We begin with a 78-residue minibinder, modelled with two helices and the loop after them resting against its target, a YwqJ-like deaminase.

Here is the binder: MTEQEELYALRREFKELRYEYRIRNNVSPLEYHMKFGPGFPPGTTVAMARRYVDFYKENAPKLGVEELAAKFRALRAQ

And here is the target: MAEKTSNDALDMEIAKMNSGNIKKPNGDAYSSTKISASVDMNTVDIYLGYSGKKGYNPSKPDYMSGEIIEPSLQARINNTKNIAASDLNNPYREKSSYEPWAVDNCAEVYATNKALQNSADIDNIFLNTKTVKTGEYAPPCDNCKITFNGFLMPNGE

Computed backbone of the complex, before any changes:
């Protein structure tokens, strides 16, 4: 149920992006590289997050207005950063990340933060991600494998 | 009660109002997502959260899915 529902929501959002039907404030078409869905398993409510470090990203917290990464998710992010910074074999150790980008800069984080902002239980979330270009399931990156350890995910884990 | 505690209480109340409306009106999770969005928009303050909760309390008993969704989207756009 959660997998099918999240796949359907992701597919619809990708179709909107590919047809230019999601707009930035300036009227230009908005697109991202990846989209994630966090599904509240208690209600099956769906929360989307988009990848993108710079520029317009409607799923990022608005820190200027006092929006935050919710504490339970922030704790997981901080744990991932500490592990990455302490791993002598990690080429991105000085960035406190297993990737060229920050631990908290991913679609999964933004989707899950929205779910938490709407009272989802962090221990009862189904997490699903697709690549916009291909429409295919995108398994978690090395950061997200740690950050979202224990989350329910599609069978491709 | 702190502002953060009040916000958390409003988030929980809004979740219950949305769920009850969806069940009562036989709205699938996907249809609800498409028509209403997933809940509070980014940057929702306590004051805005209270307006959204009050909106549902006043209008959800009276309005069908299409009209409620349109009015809620208009409220969010303010």
């Amino acid at each position: 149920m959660a997998e099918k529902t999240s796949n359907d929501a992701l597919d619809m959002e990708i179709a909107k992006m590919n047809s230019g039907n999601i707009k930035k404030p300036n009227g230009d078409a908005y697109s991202s590289t990846k989209i994630s869905a966090s599904v509240d398993m208690n209600t099956v409510d769906i929360y989307l997050g988009y990848s993108g470090k710079k520029g317009y990203n409607p799923s990022k917290p608005d820190y200027m207005s006092g929006e935050i990464i919710e504490p339970s998710l922030q704790a997981r992010i901080n744990n991932t950063k500490n592990i990455a910074a302490s791993d002598l074999n990690n080429p991105y150790r000085e960035k406190s990340s297993y990737e060229p980008w920050a631990v908290d800069n991913c679609a999964e984080v933004y989707a899950t933060n929205k779910a938490l902002q709407n009272s989802a239980d962090i221990d009862n979330i189904f997490l699903n991600t697709k690549t916009v270009k291909t429409g295919e399931y995108a398994p978690p990156c090395d950061n997200c494998k740690i950050t979202f350890n224990g989350f329910l995910m599609p069978n491709g884990e | 009660m702190t502002e953060q505690e009040e916000l958390y209480a409003l988030r929980r109340e809004f979740k219950e109002l949305r769920y009850e409306y969806r069940i009562r009106n036989n709205v699938s999770p996907l249809e609800y997502h498409m028509k209403f969005g997933p809940g509070f928009p980014p940057g929702t303050t306590v004051a805005m959260a209270r307006r959204y909760v009050d909106f549902y309390k006043e209008n959800a008993p009276k309005l069908g899915v299409e009209e409620l969704a349109a009015k809620f989207r208009a409220l969010r756009a303010q």

The binder's first helix supplies positive charge: R11, K15 and R18 pair with the target's E70, D40 and D45, respectively. Its second helix lays P29, L30, H33 and M34 across a greasy patch formed by the target's A9, M12, V44, I46 and L48. The loop reaches target residues Y47 and N118.

Every verdict on binding is computed from predicted structures, and nothing is measured. Each step makes one or more swaps in the parent sequence, meaning the best design so far.

## Step 1: H33M

Introducing H33M into the binder sharply lowers its predicted affinity. H33, on the second helix, rests against the target's I46 and L48, and with methionine the binder has no reliable placement. Those neighbours are hydrophobic, but greasiness alone seems insufficient; histidine's shape or polar nitrogens may matter.

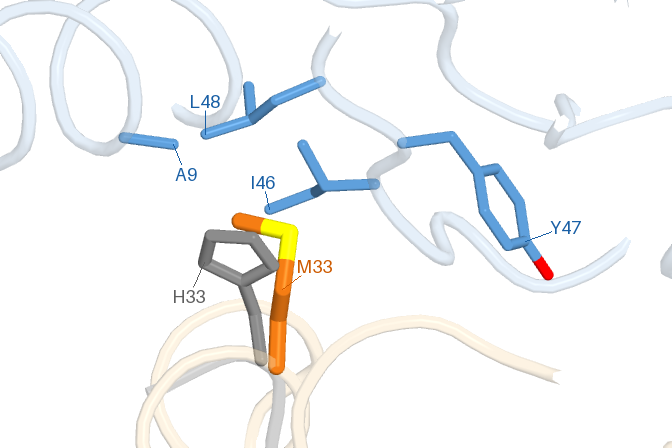
H33M is overlaid on the parent's pose near target A9, I46, Y47 and L48, with the old side chain gray, the new one orange and target residues blue. The close-ups each come from a single predicted structure, whose polar contacts are dashed; the text goes by what most predictions agree on, which may be fewer bonds.

## Step 2: R18H+P29V+P38W

The R18H+P29V+P38W variant is predicted to bind far less tightly than the parent sequence. In the parent, R18 pairs with target D45 and hydrogen-bonds to target Y47, which the loop's P38 also holds, while P29 touches target V44. The variant finds no dependable fit. Histidine's shorter reach could be responsible, but so could either accompanying swap.

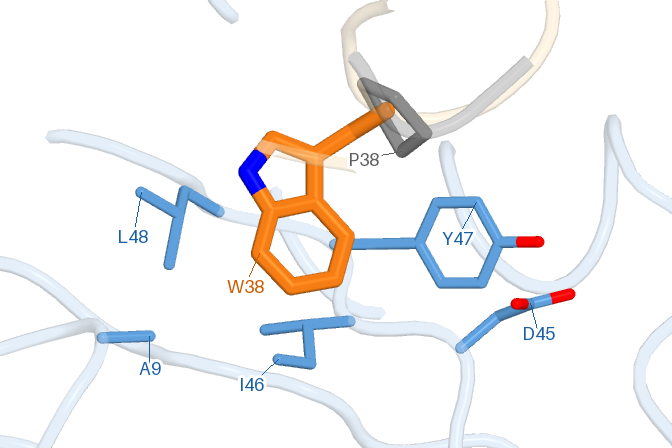
P38W is laid onto the parent's pose beside target D45, I46, Y47 and L48.

## Step 3: K15A

K15A appears to impair modelled binding severely. From the first helix, K15 forms a salt bridge with target D40, lies against target T43 and S119, and hydrogen-bonds to the latter's backbone. Alanine has neither the length nor the charge for this, which plausibly explains why the docking becomes uncertain.

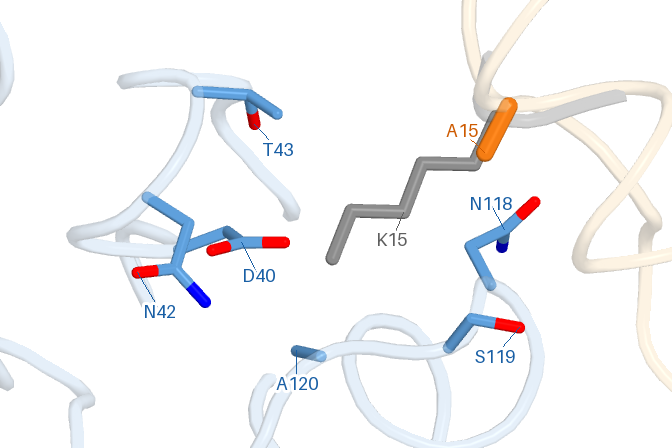
K15A is shown on the parent's pose with target D40, T43 and S119.

## Step 4: R18N+P29F+P38Y

The R18N+P29F+P38Y change badly hurts predicted binding. Asparagine removes the charge facing target D45, and aromatic rings replace the compact prolines against target V44 and Y47. No convincing complex emerges. Lost charge, added bulk and a looser backbone are all candidates, and we cannot separate them.

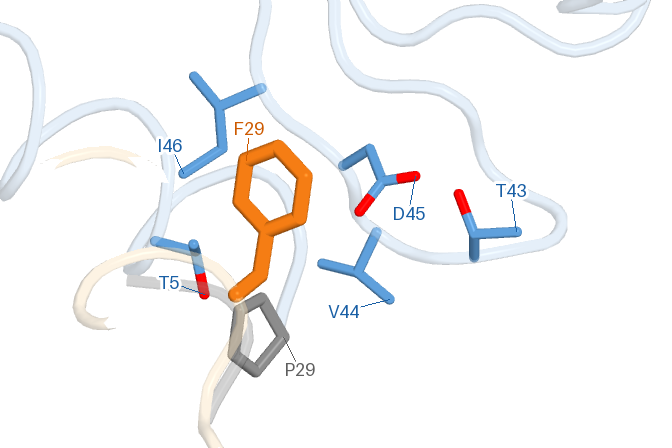
P29F is superimposed on the parent's pose near target T5, T43 and V44.

## Step 5: K15L+H33W

When K15L+H33W is introduced into the parent sequence, computed binding is greatly weakened. Leucine cannot pair with target D40, and tryptophan may be too large for histidine's place against target I46 and L48. The binder's position becomes unclear, as it does when either residue is changed alone.

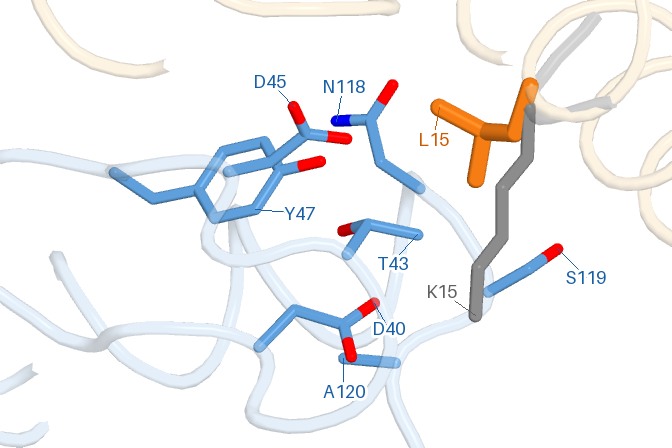
K15L is overlaid on the parent's pose beside target D40, T43 and S119.

## Step 6: R11E

Owing to R11E, the modelled complex weakens drastically. R11, on the first helix, pairs with target E70 and lies along target Q117, hydrogen-bonding to its backbone. Glutamate would put one negative charge opposite another, a likely reason the variant has no settled placement.

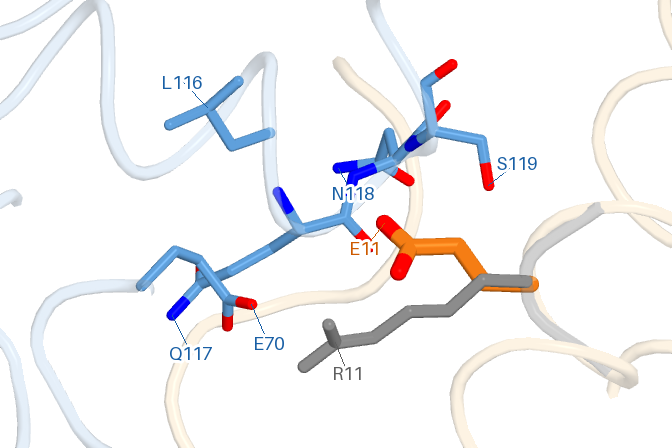
R11E is drawn on the parent's pose near target E70 and Q117.

## Step 7: M34E

Introducing M34E into the binder raises its predicted affinity. Methionine at this second-helix position leans on target M12. Glutamate keeps that contact and adds a salt bridge to target K16, so this edge of the greasy patch seems to suit a carbon stem with a charged tip. We carry M34E forward.

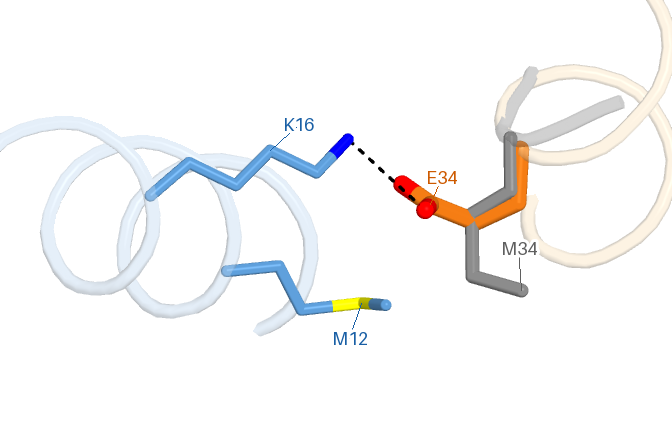
M34E is shown with target M12 and K16.

## Step 8: P38I+G39D+F40R

The P38I+G39D+F40R variant is expected to bind far more tightly than the parent sequence. In the loop, I38 keeps proline's contact with target Y47, and D39 gains a backbone hydrogen bond to target K114. R40 only grazes target N118, giving up the backbone bond F40 makes there.

The effects spread: the binder's P41 now meets target Q117, and its T44 reaches target S65 and G66, while its R11 and L30 release target Q117 and D8, respectively. The loop seems to settle better as a whole, though no single swap can claim the credit. All three join the parent sequence.

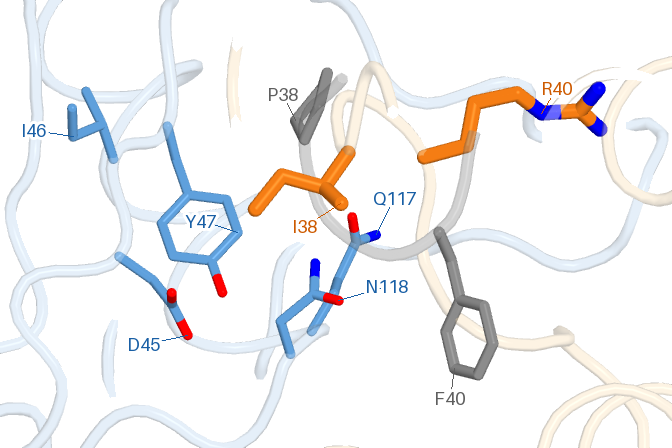
F40R and P38I are shown with target D45, Y47, Q117 and N118.

## Step 9: R12K+D39L+P41I

R12K+D39L+P41I appears to impair computed binding heavily. In the parent, R12 and D39 use their backbones to bond to target S119 and K114, and P41 sits against target E67 and Q117. The variant cannot be placed with confidence. Since backbone bonds can survive a side-chain swap, the contacts offer no clear culprit.

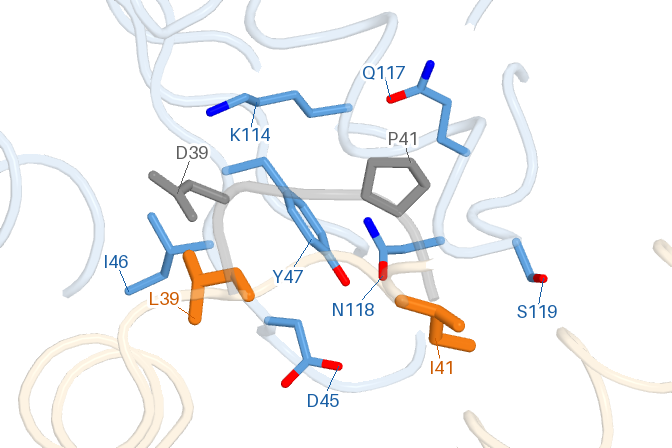
D39L and P41I are overlaid on the parent's pose near target Y47, K114 and Q117.

## Step 10: L30A+I38F

The L30A+I38F change hurts predicted binding greatly. Alanine trims the leucine covering target A9 and M12, while phenylalanine enlarges the residue against target Y47. No reliable arrangement remains, perhaps because of a gap at one site, crowding at the other, or both.

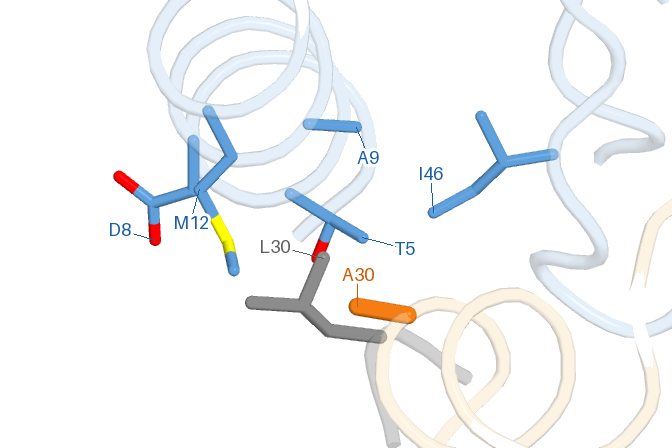
L30A is shown on the parent's pose with target D8, A9 and M12.

## Step 11: Y8N

When Y8N enters the parent sequence, modelled binding is much weakened. Y8, early in the first helix, hydrogen-bonds to target E70 in this parent. Asparagine can also donate a hydrogen bond, but it probably lacks the reach, and the binder no longer docks convincingly.

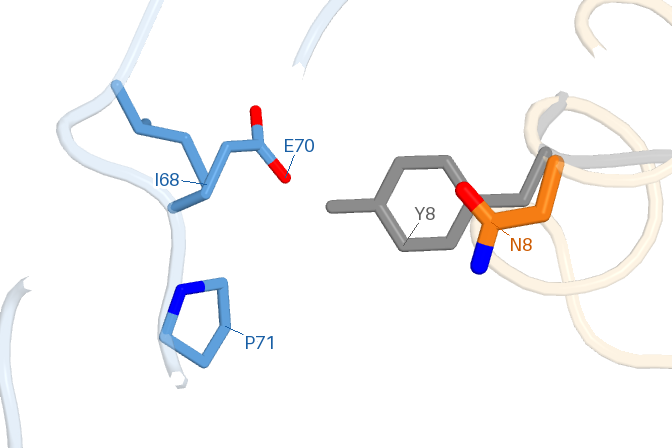
Y8N is laid onto the parent's pose near target I68, E70 and P71.

## Step 12: K35L

Owing to K35L, the predicted complex weakens severely. K35, on the second helix, has no lasting contact with the target, yet leucine leaves the binder's placement in doubt. The contacts do not explain this result.

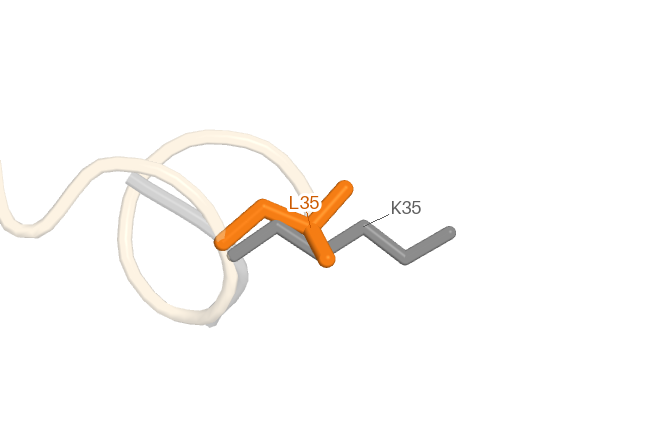
K35L is drawn on the parent's pose, with no target residue close enough to show.

## Step 13: Y19I+L30F+P42N

Introducing Y19I+L30F+P42N steeply lowers the binder's expected affinity. In the parent, Y19 rests on target T43, L30 on target A9 and M12, and P42 on target N118. Both helices and the loop change shape at once, so the failure to find a trustworthy fit could originate in any of them.

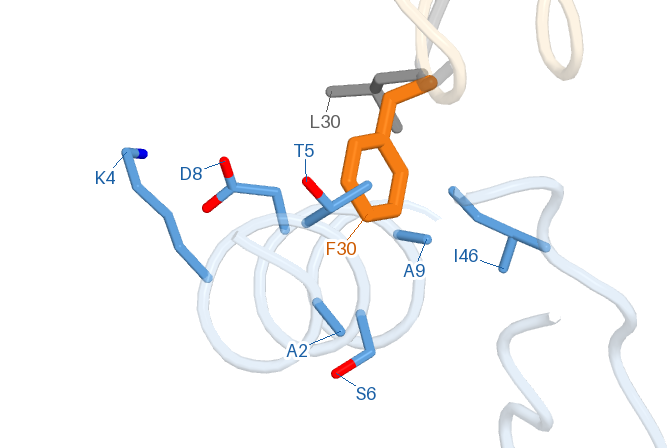
L30F is superimposed on the parent's pose near target T5, D8, A9 and I46.

## Step 14: R11Q+K15I+P41L

The complex with the R11Q+K15I+P41L variant is modelled as far weaker than the parent's. The first helix loses the charges that meet target E70 and D40, and the loop loses its proline against target E67 and Q117. No clear docking survives. Given the earlier single swaps at 11 and 15, the missing charges are the likeliest cause.

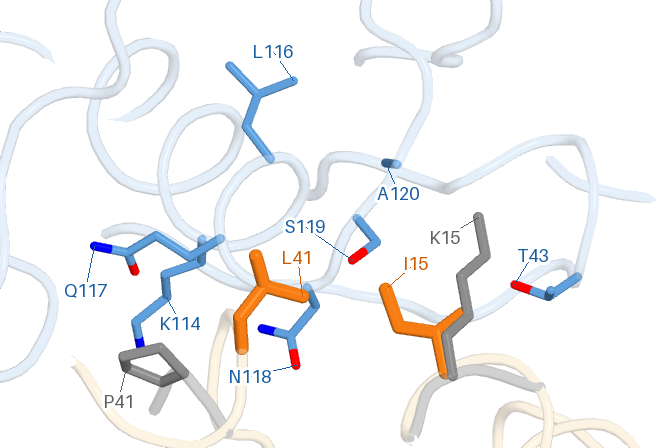
K15I and P41L are overlaid on the parent's pose with target T43, Q117 and S119.

## Step 15: K15S

K15S appears to impair predicted binding profoundly. Serine is polar, but short and neutral, a poor substitute for lysine's links to target D40 and S119. As with alanine, the placement becomes unreliable, suggesting that this position needs a positive charge on a long arm.

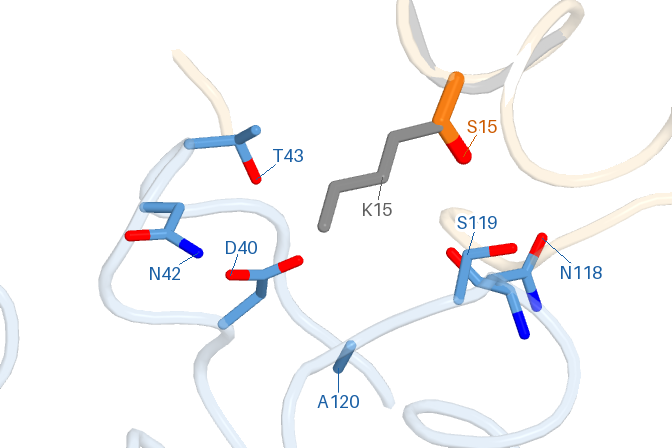
K15S is shown on the parent's pose beside target D40, T43 and S119.

## Step 16: Y19S+P41S

The Y19S+P41S change hurts computed binding by a wide margin. Here the binder still docks, but S19 scarcely reaches target T43, and S41 keeps target Q117 while losing target E67. Elsewhere, the binder's R11, K15 and L30 pick up contacts with target Q117, T43 and D8. These apparently cannot make up for the packing the small serines give away.

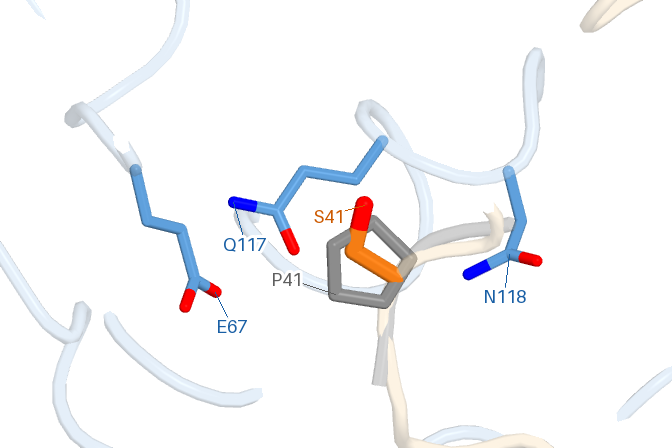
P41S is shown with target E67, Q117 and N118.

## Step 17: R11N+K15Q+P41Q

When R11N+K15Q+P41Q is introduced, predicted binding is greatly weakened. Neutral amides replace the partners of target E70 and D40, along with the proline against target E67 and Q117, and the complex has no dependable geometry. Hydrogen-bonding groups probably cannot stand in for those charges, although P41Q may contribute.

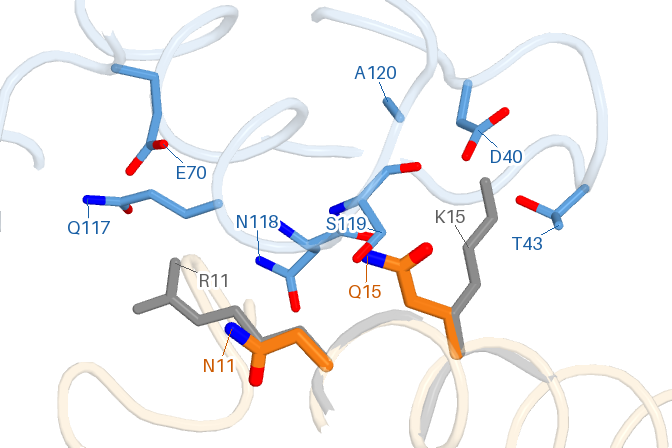
K15Q and R11N are laid onto the parent's pose near target D40, E70, Q117 and S119.

## Step 18: P41V+G43L

Owing to P41V+G43L, the modelled complex strengthens. V41 gives up proline's contacts with target E67 and Q117, but L43 settles against target N118, where glycine has no steady contact. The binder's R11 regains its hold on target Q117, and its K15 on target T43. Meanwhile, its Y8, R12 and T44 lose hydrogen bonds to target E70, S119 and S65.

The new packing may outweigh those losses, though the two swaps are not tested separately. We keep both.

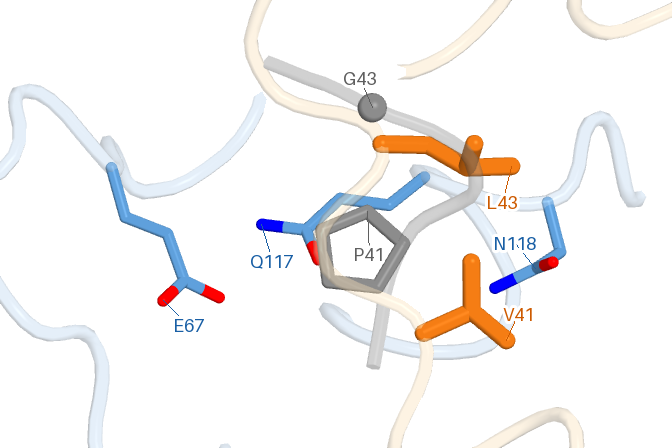
P41V and G43L are shown with target E67, Q117 and N118.

## Step 19: R12H+P29F

Introducing R12H+P29F into the binder lowers its predicted affinity. Position 12 only brushes target S119 with either side chain. F29 keeps proline's contact with target V44 and adds target M1 and T43, so the contacts alone do not explain the decline. Proline's rigidity may help the second helix, or R12H may carry the cost.

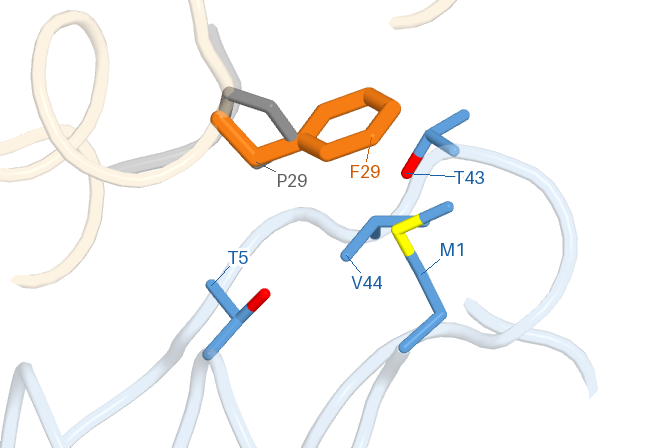
P29F is shown with target M1, T5, T43 and V44.

## What this target wants

The best design overall carries M34E+P38I+G39D+F40R+P41V+G43L. It is predicted to bind far better than the starting design, with a confidently modelled interface.

Here is its sequence: MTEQEELYALRREFKELRYEYRIRNNVSPLEYHEKFGIDRVPLTTVAMARRYVDFYKENAPKLGVEELAAKFRALRAQ

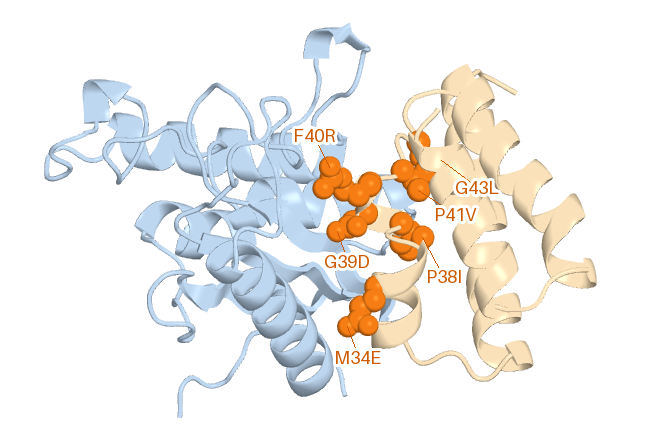
The whole final complex shows the target in pale blue and the binder in pale orange, with side chains that differ from the start as orange spheres.

The predictions favor long, positive side chains on the binder's first helix: R11 for target E70, K15 for target D40, and R18 and R22 for target D45. Single swaps support this most directly at 11 and 15. Beside them, the aromatic Y19 covers target T43.

On the second helix, they favor keeping the compact P29 against target V44, the aliphatic L30 against target A9 and M12, and the H33 ring against target I46 and L48. Glutamate is preferred to methionine at 34, although its salt bridge to target K16 is absent from the final model.

In the loop, they favor branched hydrophobic residues, I38 against target Y47 and L43 against target N118. D39 ends up touching target Y47 and bonding to the backbone of target L48, while T44 meets target E67. The loop's gains come from combined swaps, so they are best kept together.

Finally, the predictions argue against removing or reversing the first helix's charges, shrinking its tyrosines at 8 and 19, or assuming that a bigger ring packs better. Even a binder residue with no steady target contact, such as K35, may be costly to replace.